# A helical minibinder on a Bacteroides cupin

The starting design is a 71-residue helical minibinder set against a cupin from Bacteroides. All structures and outcomes here are computed rather than measured, so each statement about binding is a prediction drawn from a modeled interface.

Target sequence: MTQKVEFFKELIYNDQHVAVKVMMETQCSKEIRILFKEGQSMREHQTDFPITVQILKGSIEFGVGAAKHLLNEGDMIALDPKTPHDLLALTQSIVRLSLSKEDSVGRVLKVIE

Starting binder: MSEKERLLEAIKRYGEENGEEALVKSVERLMENDDAEDKNTVGALIMALMPSDEGERAYERLERLWDEARQ

In silico complex, binder last:
Amino acid sequence: MTQKVEFFKELIYNDQHVAVKVMMETQCSKEIRILFKEGQSMREHQTDFPITVQILKGSIEFGVGAAKHLLNEGDMIALDPKTPHDLLALTQSIVRLSLSKEDSVGRVLKVIE
Amino acid sequence: MSEKERLLEAIKRYGEENGEEALVKSVERLMENDDAEDKNTVGALIMALMPSDEGERAYERLERLWDEARQ
């Protein structure tokens, strides 16, 4: 099934916390939009899935342990599972979070073997 | 059970069913303190990661817990 979503439609920021919306979920990934007002953050956390984070608009200070990565518009960072990280919006930002689900390539290889 | 215990039990059940043990540990740590940004982070994780109906129920529980702690 073909799915289309528009990440830049209905941008509703929240004054008290980041605004999170699941934009799309497929067999292989879950695609989440996170809207940050300047100064909003997500404190250190981790997940059990590999993730990628892309800055669609704005700038994020992305923390991995003691390292801080400045991510500007268009930049991406990829994390292995169980990697603690935090985010701080340096400007109003639109962020795409992509979580990889099962390894569909691995499933194909098992069938062939 | 308290609202906090019910919330944490729901998140733990989700994590066990979906292999998200590191997420559960993060939520437990974030919920240890009465810090608004820690709880905001938990809310974001619930909305991002849990199935929509489960996530909405968990989020409503978090909001009630947050509102009660601030009264």
């Amino acid at each position: 099934m073909t799915q289309k979503v528009e990440f830049f439609k209905e941008l509703i920021y929240n004054d008290q916390h980041v605004a999170v919306k699941v934009m799309m979920e497929t067999q292989c990934s879950k695609e989440i939009r996170i809207l940050f007002k300047e100064g909003q953050s997500m404190r250190e956390h981790q997940t059990d899935f590999p993730i990628t984070v892309q800055i669609l608009k704005g700038s994020i200070e992305f923390g991995v342990g003691a390292a801080k990565h400045l991510l500007n518009e268009g930049d991406m960072i990829a994390l292995d599972p169980k990697t603690p990280h935090d985010l701080l919006a340096l400007t109003q930002s639109i962020v795409r979070l992509s979580l990889s689900k099962e390894d569909s390539v691995g499933r194909v290889l098992k069938v062939i073997e | 059970m308290s609202e906090k215990e019910r919330l944490l039990e729901a998140i733990k059940r989700y994590g066990e069913e979906n292999g998200e043990e590191a997420l559960v540990k993060s939520v437990e740590r974030l919920m240890e303190n009465d810090d608004a940004e820690d709880k905001n982070t938990v809310g974001a994780l619930i909305m991002a990661l849990m199935p929509s109906d489960e996530g909405e129920r968990a989020y409503e529980r978090l909001e009630r817990l947050w509102d009660e702690a601030r009264q």

The binder's helix 3 lies across the target's strands, meeting target Val20, Ile32, Met42 and Leu99, while binder Asp35 and Asp38 form salt bridges with target Arg43. The start of helix 2 hydrogen bonds to target Asp48, and helix 4 reaches target His17. Every change below is made in the binder, on the current lead, which at first is the starting design.

## Helix 3 and the start of helix 2

The first candidate combines Ala44Leu, Leu45Ile and Ala48Arg in helix 3. Ala44 rests on target Met42 and Leu45 on target His45, while Ala48 touches target Ile32 and bonds through its backbone to target Lys30. This binder is predicted to stick far worse than the current lead. No reliable pose emerges. A long, charged arginine may suit this greasy surface poorly, though any of the changes could be responsible.

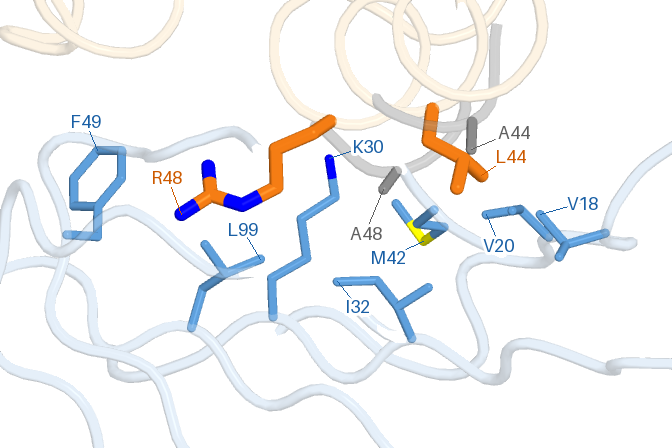
Ala48Arg and Ala44Leu are laid onto the earlier pose near target Lys30, Ile32 and Met42, with old side chains gray, new ones orange and target residues blue. Dashes in these pictures mark polar contacts in a single prediction; the text counts only contacts that most of the models share.

Next come Ala22Glu, Thr41Val and Arg70Asn. Ala22 touches target Gln46 and Lys82 and makes a backbone bond to target Asp48; Thr41 lies on target Met42 and Arg43, bonding to the latter's backbone; Arg70 has no steady partner. By the model's reckoning, this is a much weaker binder. It docks differently, with Glu22 at target Lys21 and Val22, and Val41 at target Lys30. Added charge near Asp48 and the missing threonine hydroxyl are both plausible causes.

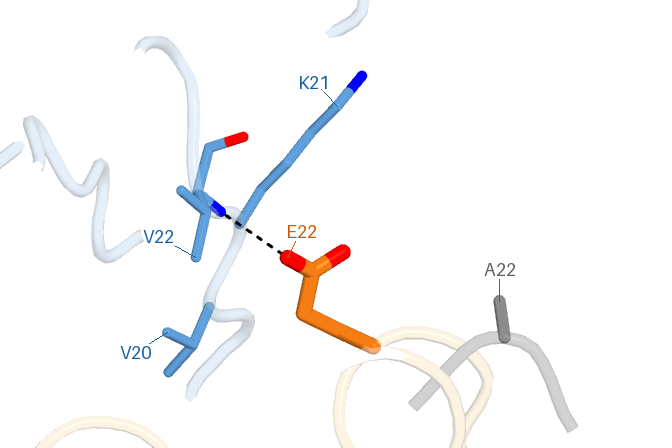
Ala22Glu appears beside target Val20, Lys21 and Val22, with the old binder laid onto the new pose.

Ala48Tyr alone replaces the methyl group that touches target Ile32. All told, the variant is predicted to bind far more weakly. In a different pose, the tyrosine reaches target Met42, Thr47, Leu97 and Leu99 and hydrogen bonds to target His45 and His85. The ring is probably too large for the original arrangement, and its many contacts do not compensate.

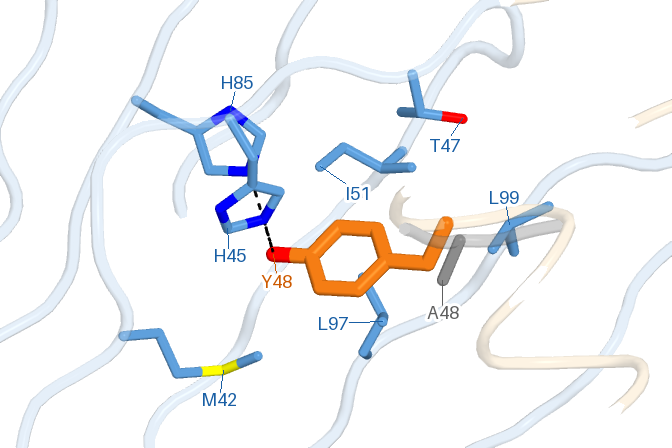
Ala48Tyr is shown among target Met42, His45, His85 and Leu97, with the old binder laid onto the new pose.

Asp38Glu, Thr41Ala and Ala48Val alter residues that meet target Arg43 (the first two) and target Lys30 and Ile32 (the third). Together they strongly disfavor binding in the model. Glu38 keeps the salt bridge and Val48 adds target Leu97 and Leu99, but Ala41 cannot bond to the Arg43 backbone. The binder shifts and loses hydrogen bonds to target Asp48. These polar losses may outweigh the added packing.

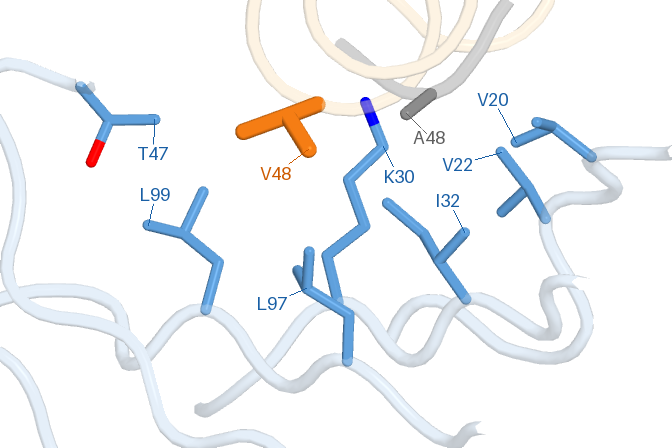
Ala48Val is shown with target Lys30, Ile32, Leu97 and Leu99.

Another candidate pairs Ala22Glu, at the contact with target Gln46, Asp48 and Lys82, with Asp38Glu, at the bridge to target Arg43. As a result, predicted affinity is lost. The binder settles differently, with Glu22 against target Lys21 and Glu38 paired with target Lys30. The new carboxylates seem to find other positive partners, at the expense of the original fit.

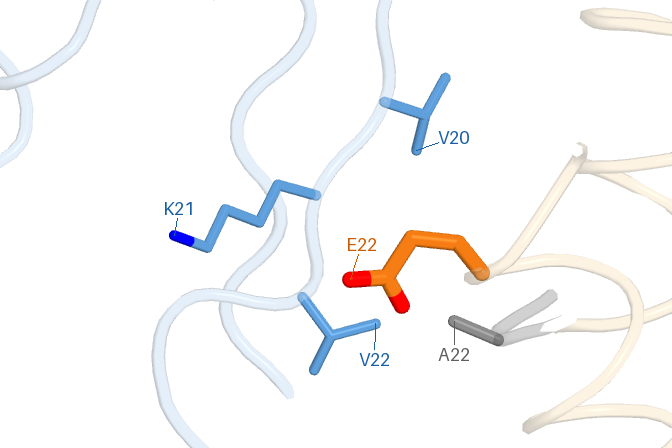
Ala22Glu is shown near target Val20, Lys21 and Val22, with the old binder laid onto the new pose.

Ala22Glu is then joined by Asn33Ser and Ala48Ile. Ala22 adjoins target Asp48, Asn33 has no steady contact, and Ala48 touches target Ile32. The modeled interaction loses strength against the current lead. Ile48 extends to target Leu99, but Glu22 sits close to the like-charged Asp48, and backbone bonds from binder Leu23 and Leu49 disappear. Repulsion is a reasonable suspect, and the isoleucine's own effect cannot be separated.

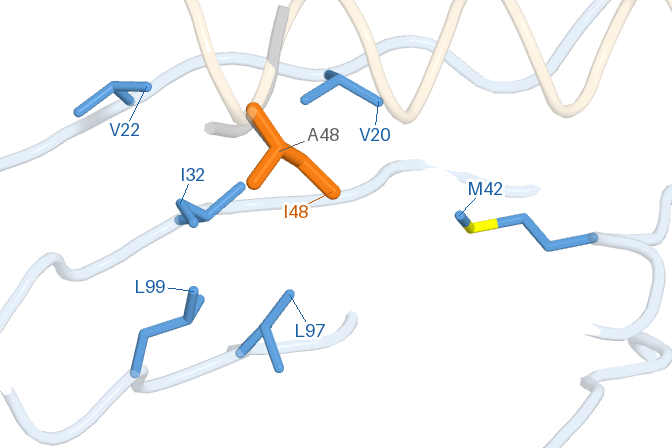
Ala48Ile is shown with target Val20, Ile32, Leu97 and Leu99.

## The loop before helix 2, and helices 3 and 4

Gly19Ser adds a side chain to a loop residue that only grazes target Asp48. The binder bearing it is expected to stick far worse than the current lead. The model finds no dependable pose. Contacts do not explain this, but glycine may allow a backbone turn that serine resists.

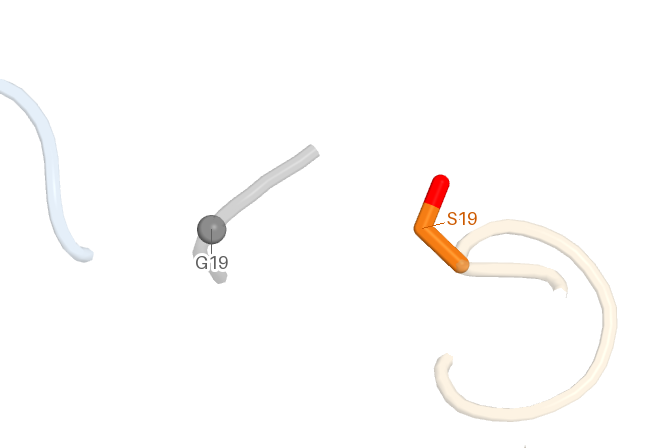
Gly19Ser is laid onto the earlier pose, with no target residue close enough to be drawn.

Ser52Thr adds a methyl group to a helix 4 residue with no steady target contact. By the model's reckoning, the variant is a stronger binder, and it becomes the current lead. Thr52 packs against target Val22 and hydrogen bonds to target Glu25 and Lys30. The binder shifts, drawing its Glu37 toward target Ser41 and Met42 and giving up bonds to target Asp48. Threonine probably suits this mixed patch by offering both a nonpolar surface and a hydroxyl.

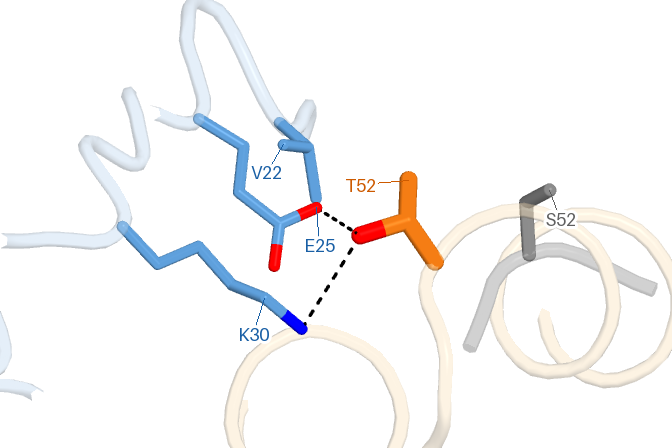
Ser52Thr is shown with target Val22, Glu25 and Lys30.

Asn40Met, Glu56Val and Gln71Ser follow. Asn40 now lies on target His17, Val18 and Met42 and bonds to the backbone of target Val18 and Ser41; Glu56 brushes target Val22; Gln71 has no steady contact. All told, predicted binding is far weaker. No convincing pose results. Methionine's inability to replace those hydrogen bonds is one possible cause.

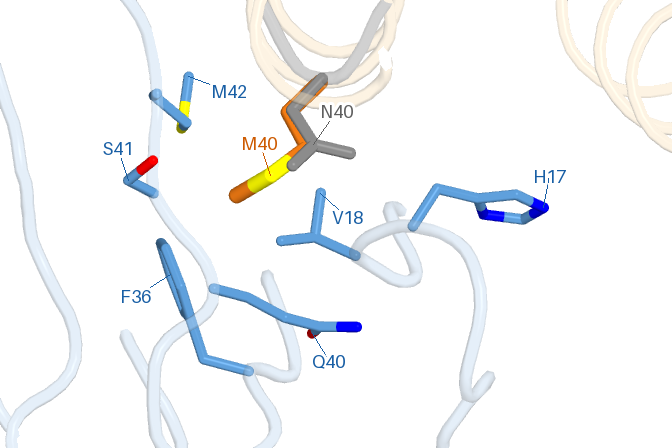
Asn40Met is laid onto the earlier pose near target His17, Val18, Ser41 and Met42.

The next candidate carries Ala48Ile, Glu63Ser and Arg70Asn. Ala48 touches target Leu99 and bonds to target Lys30, Glu63 bonds to target His17, and Arg70 skims target Gln16. These changes favor binding in the model, and all three pass into the current lead. Ile48 packs against target Ile32, Phe49, Leu97 and Leu99, Ser63 and Asn70 make only faint contact, and binder Asp67 gains a bond to target Asn14. Better filling of the hydrophobic patch is a likely contributor. The earlier isoleucine candidate may have fared differently because it carried Glu22 and lacked Thr52.

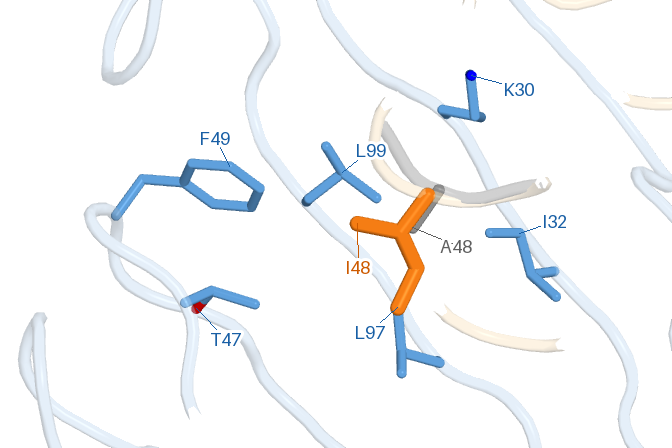
Ala48Ile is shown among target Ile32, Phe49, Leu97 and Leu99.

## Around target His17 and Arg43

Asp35Leu, Asp38Asn and Asn40Ile replace both aspartates bridging to target Arg43, along with the asparagine bonded to target Val18 and Ser41. As a result, much predicted affinity is lost. The binder has no well-defined pose. Removing charge opposite the arginine and polarity opposite the backbone could each be costly.

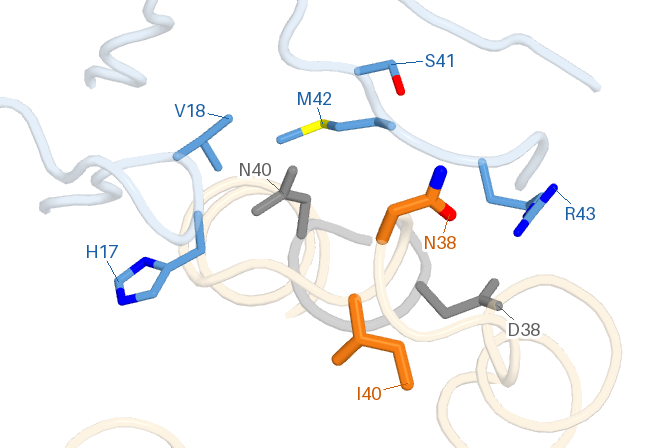
Asn40Ile and Asp38Asn are laid onto the earlier pose near target His17, Val18 and Arg43.

Glu37Ala and Asn40Ser shorten two side chains. Glu37 bonds to target Ser41 and bridges to target Arg43, while Asn40 contacts target His17, Val18, Ser41 and Met42. The modeled interaction gains strength, and this pair joins the current lead. Ala37 makes little contact, but Ser40 keeps the bond to the Val18 backbone. Binder Lys39 now bonds to target Gln16, and binder Tyr59 and Ser63 engage target His17. Smaller side chains may let this edge settle more comfortably, even with a salt bridge gone.

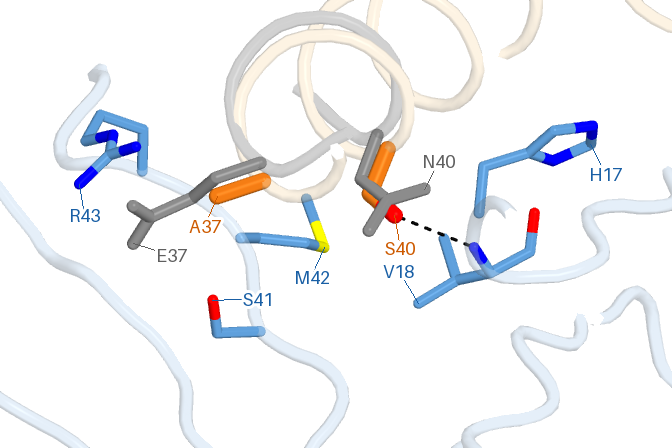
Asn40Ser and Glu37Ala are shown with target His17, Val18, Ser41 and Arg43.

## The face of helix 3 and its neighbors

Thr41Val, now alone, swaps a hydroxyl for a methyl where the binder bonds to the backbone of target Arg43 and touches target His45. This binder is predicted to stick far worse than the current lead. Val41 packs on target Met42 and His45, but the hydrogen bond is gone, as is the hold of binder Arg29 on target Arg43 and Glu44. Since the two side chains are nearly the same shape, the hydroxyl appears to be what matters.

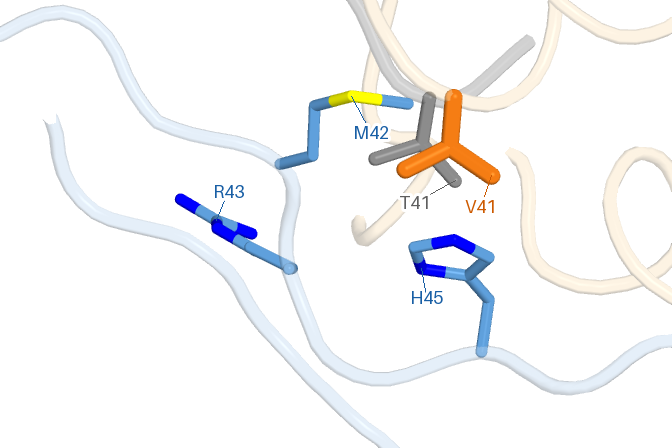
Thr41Val is shown with target Met42, Arg43 and His45.

Ala22Glu, Ser40Asn and Met47Ala come together next. Ala22 grazes target Gln46, Ser40 meets target His17 and Val18, and Met47 covers target Val20, Lys21 and Val22. By the model's reckoning, the variant is a much weaker binder. Each position finds new partners: Glu22 at target Lys21, Asn40 at target Phe49 and Ala47 at target His45. Losing the methionine's packing may help unseat the helix, though its share is unknown.

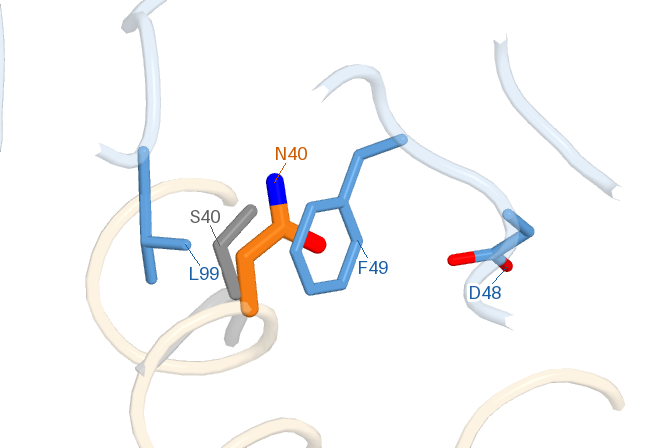
Ser40Asn is shown near target Asp48, Phe49 and Leu99, with the old binder laid onto the new pose.

Leu45Gln puts a polar side chain where leucine leans on target His45. All told, predicted binding is about the same, and the current lead stays. Gln45 rests on the same histidine, while the bond from binder Lys39 to target Gln16 and the packing of binder Tyr59 on target His17 drop out. This position apparently does not require a hydrophobic residue.

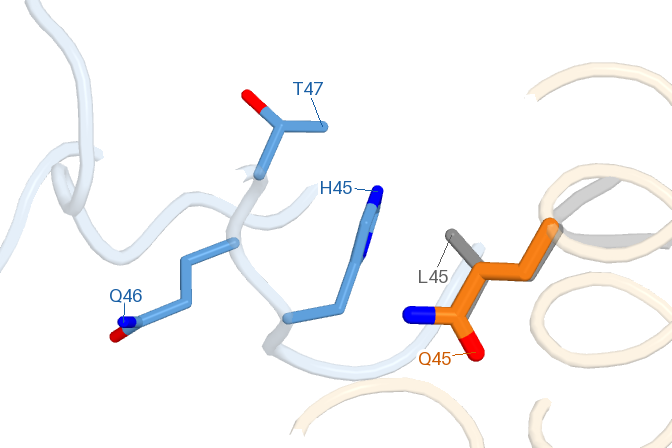
Leu45Gln is shown with target His45, Gln46 and Thr47.

Lys4Met alters a helix 1 residue with no steady target contact, and Ser40Asn restores asparagine beside target His17 and Val18. The pair strongly disfavors binding in the model. Met4 makes no steady contact either, while Asn40 regains target Ser41 and Met42. The same Lys39 and Tyr59 contacts vanish, but Leu45Gln sheds them harmlessly, so contacts explain little here. Serine may fit better in this setting, although an indirect effect of Met4 remains possible.

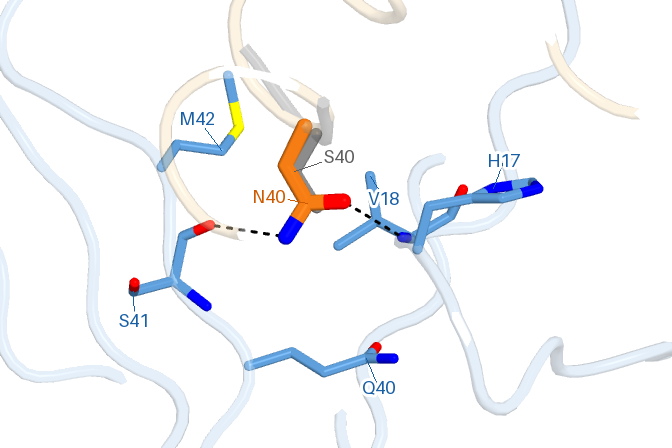
Ser40Asn is shown with target His17, Val18, Ser41 and Met42.

Ser26His, Ala44Trp and Leu45Ser change residues that respectively skim target His45, rest on target Met42 and pack against His45. As a result, predicted affinity falls sharply. His26 meets His45 and Trp44 spreads over target Met42, His45, Thr47 and Leu97, while Ser45 loses steady contact. The tryptophan may crowd the interface, or serine may be too short to stand in for leucine.

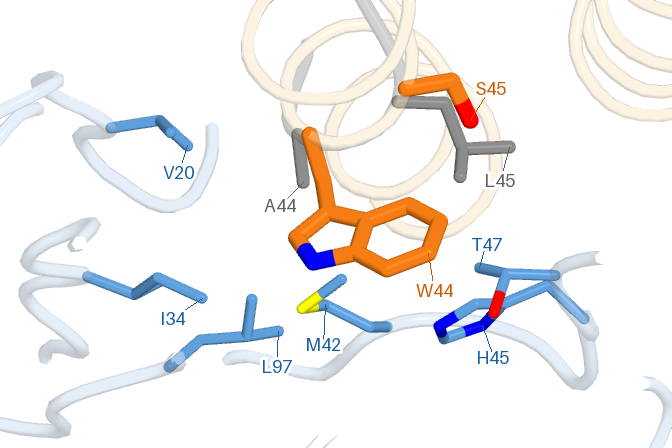
Ala44Trp and Leu45Ser are shown near target Met42, His45, Thr47 and Leu97.

## What the cupin asks of a binder

The best design carries Glu37Ala, Asn40Ser, Ala48Ile, Ser52Thr, Glu63Ser and Arg70Asn. It is predicted to bind far better than the starting design, with a confidently modeled interface.

Final binder: MSEKERLLEAIKRYGEENGEEALVKSVERLMENDDAADKSTVGALIMILMPTDEGERAYERLSRLWDEANQ

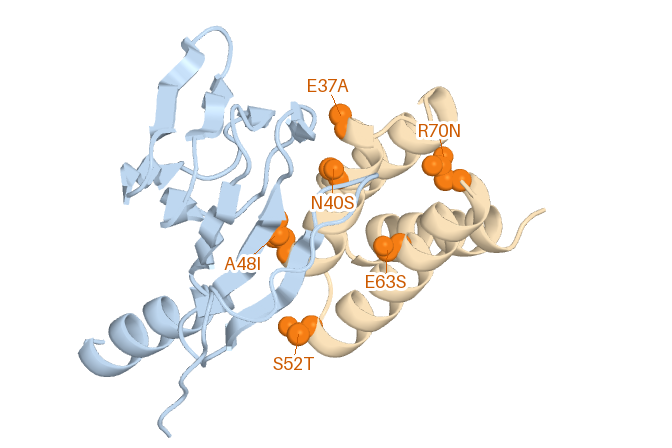
The final complex shows the target in pale blue and the binder in pale orange, with side chains that differ from the start as orange spheres.

The predictions favor an interface carried by helix 3, with moderately sized hydrophobic residues at its center: Met47 over target Val20 and Val22, and Ile48 against target Ile32 and Leu97. Around these, they favor small hydroxyl-bearing side chains: Thr41 at the backbone of target Arg43, Thr52 at target Glu25 and Lys30, and Ser40 at the backbone of target Val18. The evidence is cleanest for the threonines, each tested by a single change. Binder Asp35 and Asp38 supply negative charge opposite target Arg43, helix 4 covers target Gln16 and His17, and binder position 45 accepts leucine or glutamine.

The predictions argue against replacing binder Gly19, removing the hydroxyl at 41 or placing tyrosine at 48. Less certainly, because these changes always come with others, they discourage glutamate at 22, hydrophobic residues at 40, bulk at 44, arginine at 48 and loss of the aspartates. In these models, a side chain that preserves the binder's seating generally serves better than one that simply touches more of the target.